# Reading a Helical Binder Against a Lipocalin-like Domain

The target is a lipocalin-like domain-containing protein from Flavobacterium. The binder is a 78-residue minibinder.

Target sequence: MKKLFMVASMALAIVSLNSCGSDDGGNGGVSSAKLIGKWEHDTEKVTAAGQVLQPEQAYSENEPGCSKDYIQFAENGTFTLGDYWSSDCDLDTTAASWTIDGKDVTVSGTNVDTETFTVVSVSATKLKVKYVEAINGVNFTEEYTFTKAAQ

Starting binder sequence: DPRDRRERKRERRLRRIYYLLIELIEQIIENIFILERLMRKVDEEGKRRIRRILSYLRSILPKIKQLKYLLLKRIRSQ

The predicted pose of the binder on its target:
Amino acid sequence: MKKLFMVASMALAIVSLNSCGSDDGGNGGVSSAKLIGKWEHDTEKVTAAGQVLQPEQAYSENEPGCSKDYIQFAENGTFTLGDYWSSDCDLDTTAASWTIDGKDVTVSGTNVDTETFTVVSVSATKLKVKYVEAINGVNFTEEYTFTKAAQ
Amino acid sequence: DPRDRRERKRERRLRRIYYLLIELIEQIIENIFILERLMRKVDEEGKRRIRRILSYLRSILPKIKQLKYLLLKRIRSQ
Repeated sequence: MKKLFMVASMALAIVSLNSCGSDDGGNGGVSSAKLIGKWEHDTEKVTAAGQVLQPEQAYSENEPGCSKDYIQFAENGTFTLGDYWSSDCDLDTTAASWTIDGKDVTVSGTNVDTETFTVVSVSATKLKVKYVEAINGVNFTEEYTFTKAAQ
Repeated sequence: DPRDRRERKRERRLRRIYYLLIELIEQIIENIFILERLMRKVDEEGKRRIRRILSYLRSILPKIKQLKYLLLKRIRSQ
């Protein structure tokens, strides 16, 4: 049973790869107004060469018993990372700048490495982003979901 | 230092992903072996389905091995 289930799982991964992501919600841009606010890390997923390497699971870097790590977009172009890093729930915040071009958000500043990620979808309560890196023609994709903080 | 903590988080994530790639490679190899043996026990429709799956698994395996190697180099160069 377990081996047959494992083969069935691999076949499902093949079907997922062949689908290649028909994006039915995509026009060319994301309204920057929808991004404004504080977004708490919810889930993460990792795909390598089109194979799900790490299925969607709770964001692994959230400190147990603490508030959730977050990102924050401000109207003035400030991007803030919030990191609860200790069992005492000590909070580090890091300020950076953000811009958007279509669906692509670029974060930069003296205290961060410059990175670009794609907004897959955003609503009043949920945000989904992805980061894709191609290494010698092999894609590595990280997807993150967030929930809007109550404020 | 928040920058140092972010770098440590990234390093931990890369190492975790590296070991997951090792497990995926072993899983793909085992599935190829199982499917090759299963092909002898199924009808022609089953053989056709298994050949399609094998073709796919054989095409992605070298790509995943390459990703594992490049990730290891990134981890060691830190």

## The site

The binder meets the target through two helices. Helix 1 of the starting design is rich in arginine, and much of it faces acidic target residues: Glu44, Glu61, Asp69, Asp83, Asp92 and Glu142. Farther along, its leucines meet the target's Leu53. Helix 2 lies against Ile14, Gln51, Ile135 and Val138 of the target, and its Arg74 pairs with the target's Glu133. The target's first twenty or so residues resemble a bacterial lipoprotein signal peptide, normally cleaved off, so contacts there deserve caution.

Every structure and every change in binding described here was computed by a model judging predicted interfaces; none was measured. Each trial is compared with the reference, the best design so far.

## Along helix 1: positions 2, 16 and 34

The first trial made the mutation Pro2Lys, flagged as a possible no-op for predicted affinity, so the reference stayed as it was. Pro2 had rested against the target's Asp92. Lys2 kept that contact and added a hydrogen bond to the backbone of Thr93, while the binder's Arg3 lost one to the backbone of Thr110. The gain and the loss may have roughly cancelled.

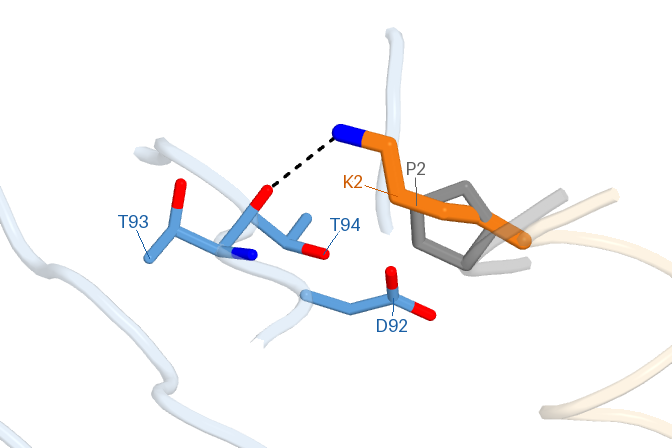
Pro2Lys, with the old side chain in gray, the new one in orange and the target's Asp92, Thr93 and Thr94 in blue. In every panel, a dashed line is a polar contact in that particular model; only those that persist from model to model count as bonds in the text.

The second trial made Arg16Met. Summed up in a word, its predicted effect was neutral, and the reference was kept. Arg16 had formed a salt bridge with the target's Glu44 and hydrogen bonds with Gln54 and Ser60. Met16 has no charge and only grazed Gln54. Elsewhere, Leu67 of the binder gained contact with Phe140 and Leu70 lost Asn136. The lost polar contacts alone would suggest a penalty, so they do not explain the result.

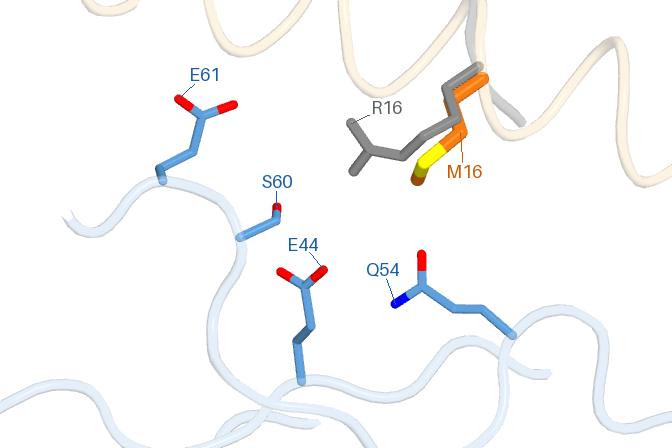
Arg16Met beside the target's Glu44, Gln54, Ser60 and Glu61.

The third trial made Ile34Thr, and this variant was predicted to be no different from the reference in binding. The reference did not change. Ile34 had made only slight contact with the target's Lys3, and Thr34 made none that lasted. A side chain so little involved probably had little to lose.

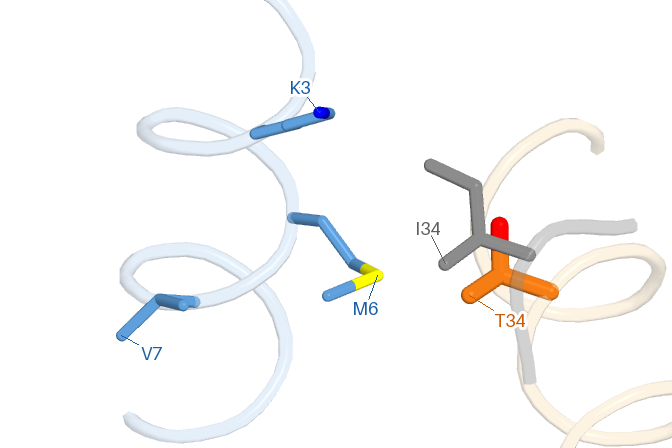
Ile34Thr near the target's Lys3, Met6 and Val7.

## The arginines near Asp92 and Thr94

The fourth trial made Arg6Lys. With it in place, predicted binding appeared diminished, and the mutation was dropped. Arg6 had rested against the target's Thr94, hydrogen-bonded to it, and hydrogen-bonded to the backbone of Asn111. With Lys6, the model gave no placement reliable enough to read contacts from. Lysine is also positively charged, so charge alone was apparently not enough here.

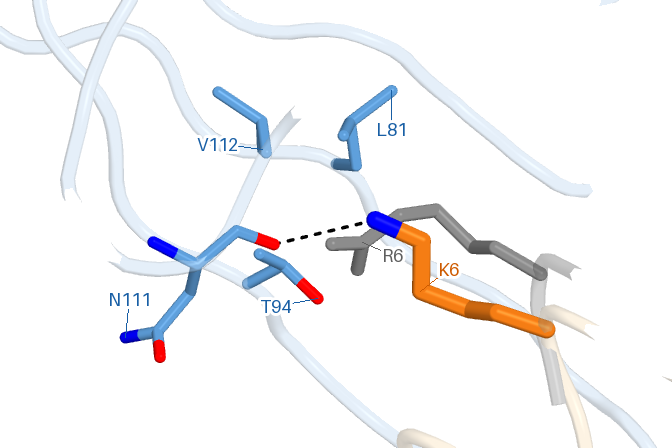
Arg6Lys with the target's Leu81, Thr94, Asn111 and Val112.

The fifth trial paired two mutations, Arg5His and Asn31Ala. The modelled interface was likely equal to that of the reference, which was retained. Arg5 had packed on the target's Trp85 and formed a salt bridge with Asp92. His5 still packed on Trp85 and hydrogen-bonded to its backbone, while neighboring Arg6 picked up a salt bridge with Asp92. Ala31 kept the contact with Val7 that Asn31 had made. Histidine's aromatic ring may suit Trp85, but the pair was tested only together.

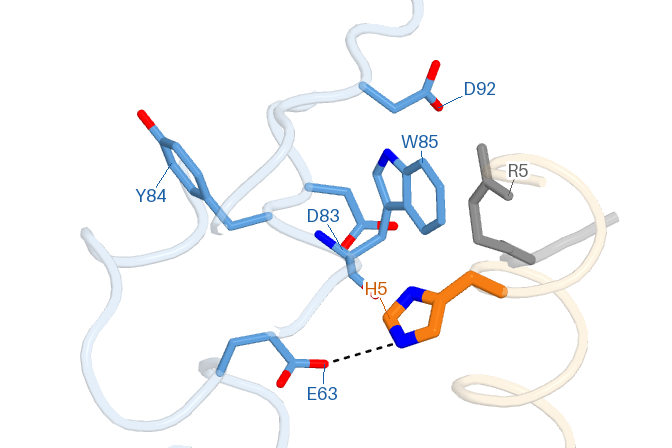
Arg5His with the target's Glu63, Asp83, Tyr84, Trp85 and Asp92.

## Helix 2 against the target

The sixth trial made Tyr56Leu, and the model suggested poorer binding to the target. The reference stood. Tyr56 had packed on the target's Ile14 and hydrogen-bonded to Gln51. Leu56 yielded no dependable placement. Leucine is hydrophobic but cannot form a side-chain hydrogen bond, which may be why it was a poor substitute.

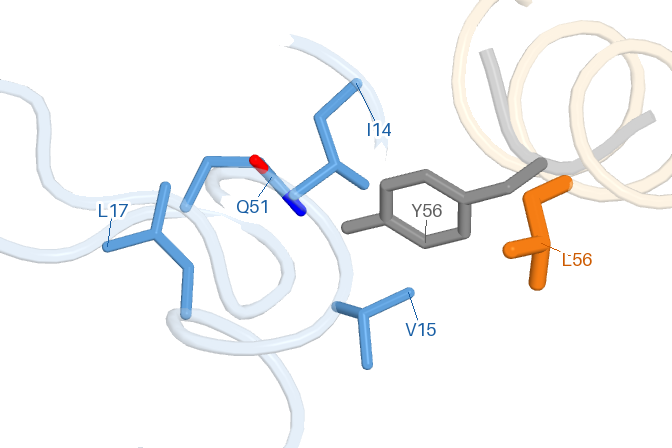
Tyr56Leu facing the target's Ile14, Val15, Leu17 and Gln51.

The seventh trial made Leu67Phe, again flagged as a possible no-op for predicted affinity, and the reference carried on unchanged. Leu67 had packed on the target's Ile135 and Val138; Phe67 kept Ile135 and exchanged Val138 for Phe140. Asn31 and Tyr56 of the binder gained contacts with Met10 and the backbone of Ala49, while Leu70 lost Asn136. One hydrophobic side chain had replaced another, which may explain the small effect.

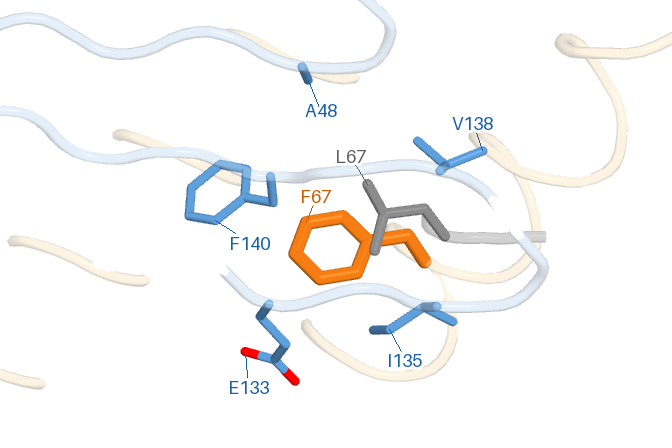
Leu67Phe among the target's Ala48, Glu133, Ile135, Val138 and Phe140.

## The charged row of helix 1

The eighth trial returned to position 5 with Arg5Thr. In a word, it was predicted to be worse, and by a large margin, so it was rejected. The contacts at stake were again those with the target's Trp85 and Asp92, and with Thr5 the model found no trustworthy placement. Threonine has neither a positive charge for Asp92 nor a ring for Trp85, a likely reason for the drop.

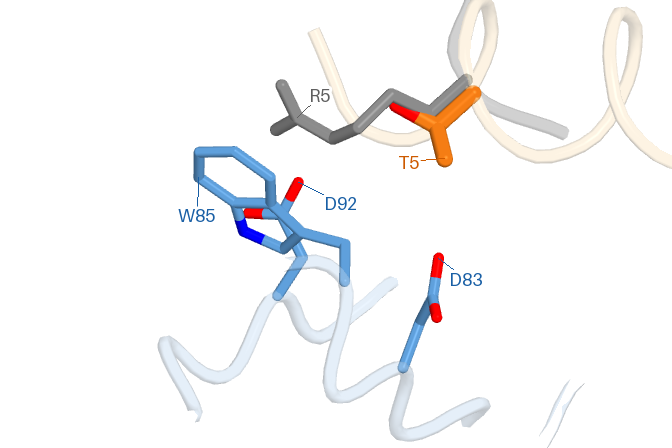
Arg5Thr with the target's Asp83, Trp85 and Asp92.

The ninth trial combined Arg12Gln and Arg16Asn. This variant was predicted to be a weaker binder than the reference, which was kept. Arg12 had formed a salt bridge with the target's Glu61, and Arg16 had engaged Glu44, Gln54 and Ser60. No reliable contacts could be read for either replacement. Two positive charges facing acidic residues were removed, which may have hurt, but the trial cannot divide the loss between them.

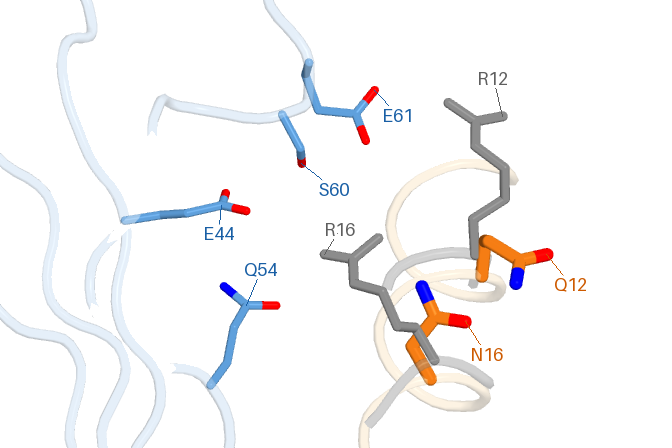
Arg12Gln and Arg16Asn near the target's Glu44, Gln54, Ser60 and Glu61.

The tenth trial combined Arg13His and Ile60Leu. With both present, predicted binding appeared enhanced, and the double mutant became the new reference. Arg13 had formed a salt bridge with the target's Glu142; His13 packed on that residue and hydrogen-bonded to it, while the binder's Arg10 took up a salt bridge with it. Leu60 kept the contact with Gln51 that Ile60 had made. Arg3 and Lys9 also gained hydrogen bonds, to the backbones of Asn111 and Glu61. The neighboring arginine may have preserved the charge pairing, but neither mutation was tested alone.

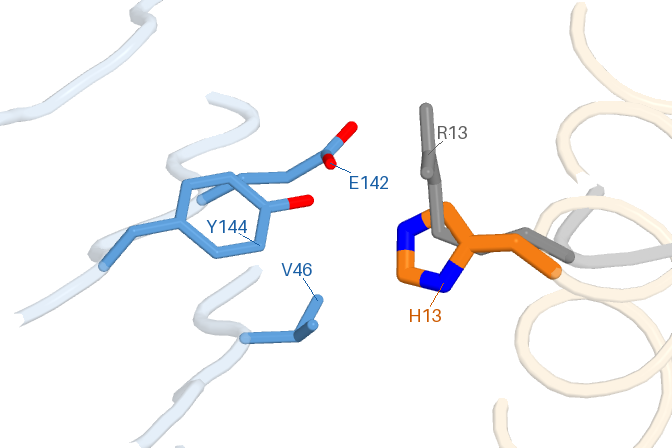
Arg13His beside the target's Val46, Glu142 and Tyr144.

## The far end of helix 2

The eleventh trial made Leu70Val. Its modelled interface was likely better than that of the reference, and the mutation was carried forward. Both Leu70 and Val70 packed on the target's Ile135. Elsewhere, Lys9 gained a hydrogen bond to the backbone of Tyr84, and Arg16 exchanged its contacts with Glu44 and Gln54 for a salt bridge with Glu61. Valine is smaller yet still hydrophobic, so it suits Ile135, but the contacts do not show why it did better.

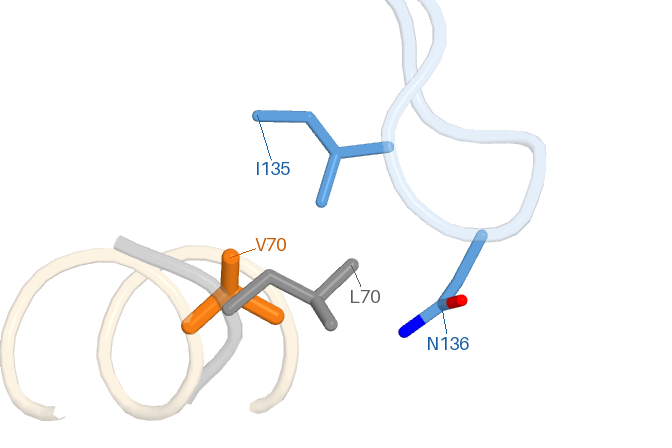
Leu70Val against the target's Ile135 and Asn136.

The twelfth trial made Arg74His, and the model suggested unchanged binding to the target. The reference remained in place. Arg74 had formed a salt bridge with the target's Glu133, whereas His74 packed on Ile135. The whole pose shifted: the binder's Arg10 now paired with Glu133, Ile17 gained Leu53 and Gln54, and Lys9 lost several contacts. Arg10 may have made up for the missing charge.

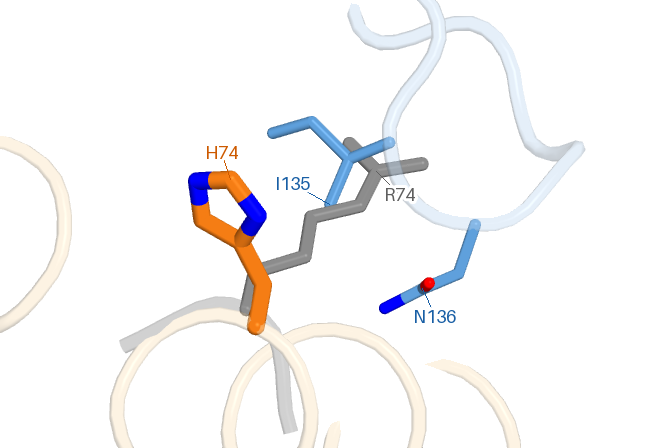
Arg74His near the target's Ile135 and Asn136, with the old binder laid onto the new pose.

## Leu53 and the acidic cluster

The thirteenth trial made Leu20Met, flagged as a possible loss of predicted affinity, and it was not adopted. Leu20 and Met20 alike packed on the target's Leu53 and Gln54. Arg3 and Lys9 of the binder each lost a hydrogen bond, to the backbones of Asn111 and Tyr84. The local contacts do not explain the decline.

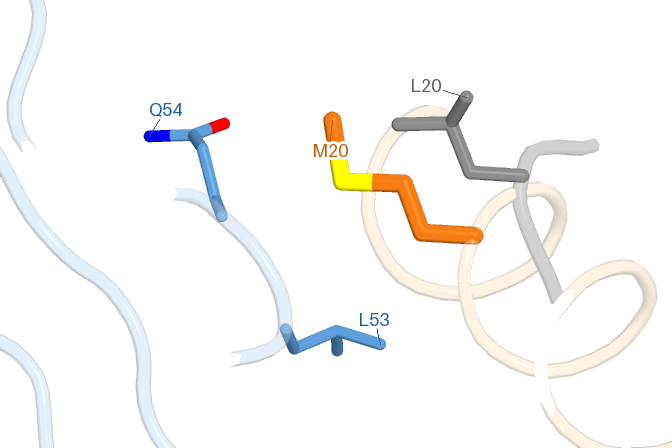
Leu20Met with the target's Leu53 and Gln54.

The fourteenth trial combined Lys9Met and Tyr56Glu. In a word, the pair was predicted to be worse, again by a large margin, and the reference held. Lys9 had formed salt bridges with the target's Asp69 and Asp83 and hydrogen bonds to the backbones of Glu61 and Tyr84; Met9 kept only packing on Glu61. Tyr56 had met Ile14, Leu17 and Gln51, and Glu56 had no lasting contact. Losing a positive charge at one site and an aromatic ring at the other plausibly hurt, in unknown proportions.

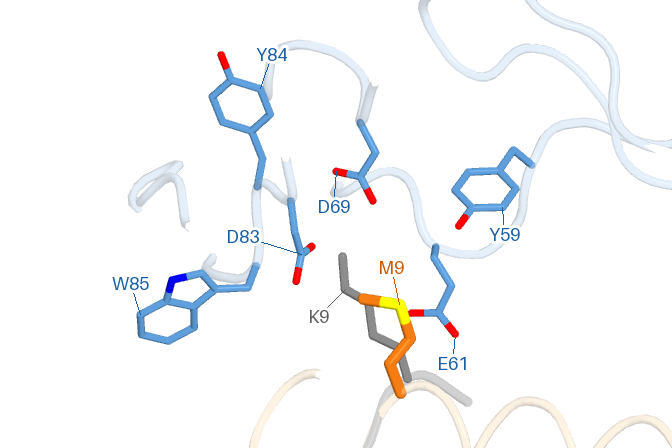
Lys9Met among the target's Tyr59, Glu61, Asp69, Asp83, Tyr84 and Trp85.

## Val7, Met10 and Leu53

The fifteenth trial made Asn31Asp, a variant predicted to be no different from the reference in binding. The reference was left alone. Asn31 had packed on the target's Val7 and Met10, and Asp31 touched both only lightly. The looser contact had no visible cost, perhaps because neither polar side chain is well matched to these hydrophobic residues.

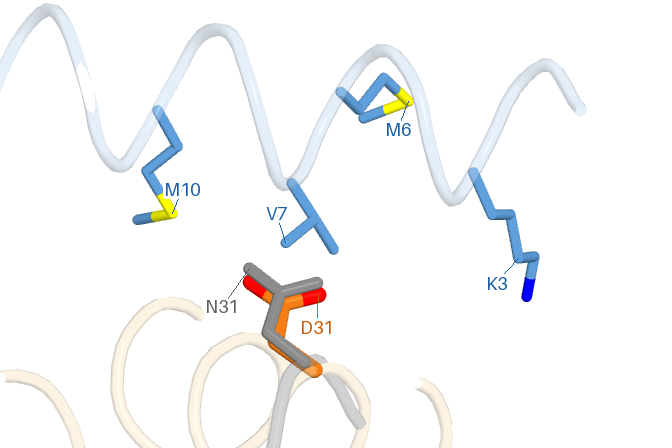
Asn31Asp near the target's Lys3, Met6, Val7 and Met10.

The sixteenth trial made Leu24Thr. In its presence, predicted binding appeared diminished, and the mutation was set aside. Both side chains packed on the target's Leu53, but Lys9 lost its hydrogen bonds to the backbones of Glu61 and Tyr84. Threonine is smaller and more polar than leucine, so it probably offered Leu53 a poorer hydrophobic partner.

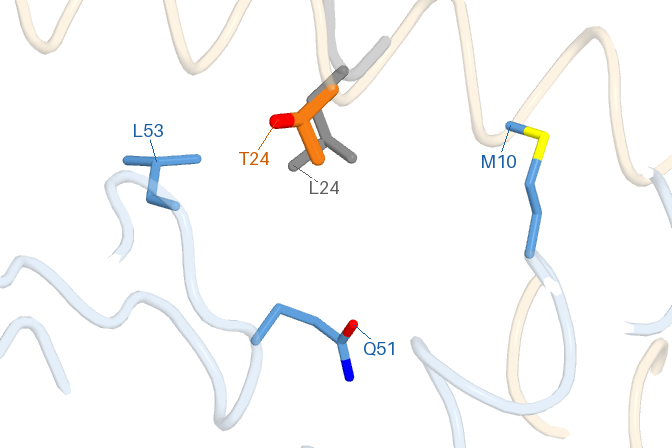
Leu24Thr with the target's Met10, Gln51 and Leu53.

## Around Phe140

The seventeenth trial made Leu71Phe. Its modelled interface was likely better than that of the reference, and the mutation was accepted. Leu71 had made no lasting contact with the target, whereas Phe71 packed on Phe140. Arg16 regained Glu44 and Gln54 and Leu57 reached Met10, although Arg3 and Lys9 lost some polar contacts. The larger aromatic side chain probably added useful hydrophobic contact.

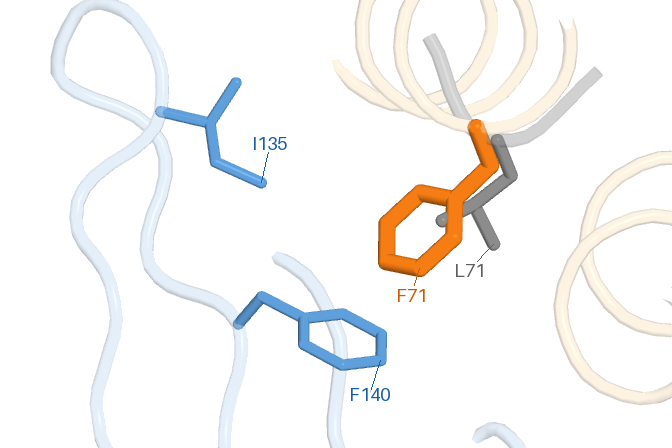
Leu71Phe with the target's Ile135 and Phe140.

## The final design

The last accepted variant was the best overall. It carries Arg13His, Ile60Leu, Leu70Val and Leu71Phe, and its predicted binding was far better than that of the starting design.

Final binder sequence: DPRDRRERKRERHLRRIYYLLIELIEQIIENIFILERLMRKVDEEGKRRIRRILSYLRSLLPKIKQLKYVFLKRIRSQ

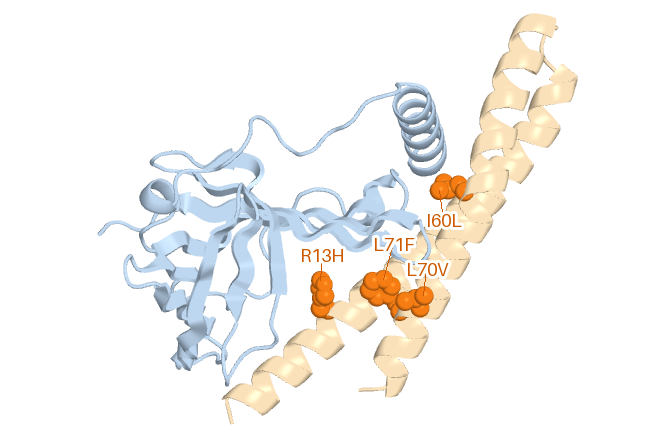
The whole final complex, with the target in pale blue, the binder in pale orange and the side chains that differ from the start as orange spheres.

## What this target wants from a binder

The predictions favor a positively charged stretch of helix 1 facing the target's acidic residues. Arginine is the safest choice at position 6, where lysine fell short. Position 5 seems to need a side chain that can engage Trp85: arginine served, histidine was tolerated alongside a second mutation, and threonine failed badly. Lys9 and Arg12 appear valuable, but each was changed only together with another residue. Position 16 is less clear, since methionine was tolerated there. Histidine at 13 and leucine at 60 are favored as a pair.

Leucine is preferred at positions 20 and 24, near Leu53. On helix 2, tyrosine is favored at 56, valine at 70 against Ile135, and phenylalanine at 71 against Phe140. Positions 2, 31, 34, 67 and 74 tolerated the changes tried. The predictions advise against replacing Tyr56 with leucine, putting a small uncharged residue at 5, or stripping several positive charges from helix 1 at once.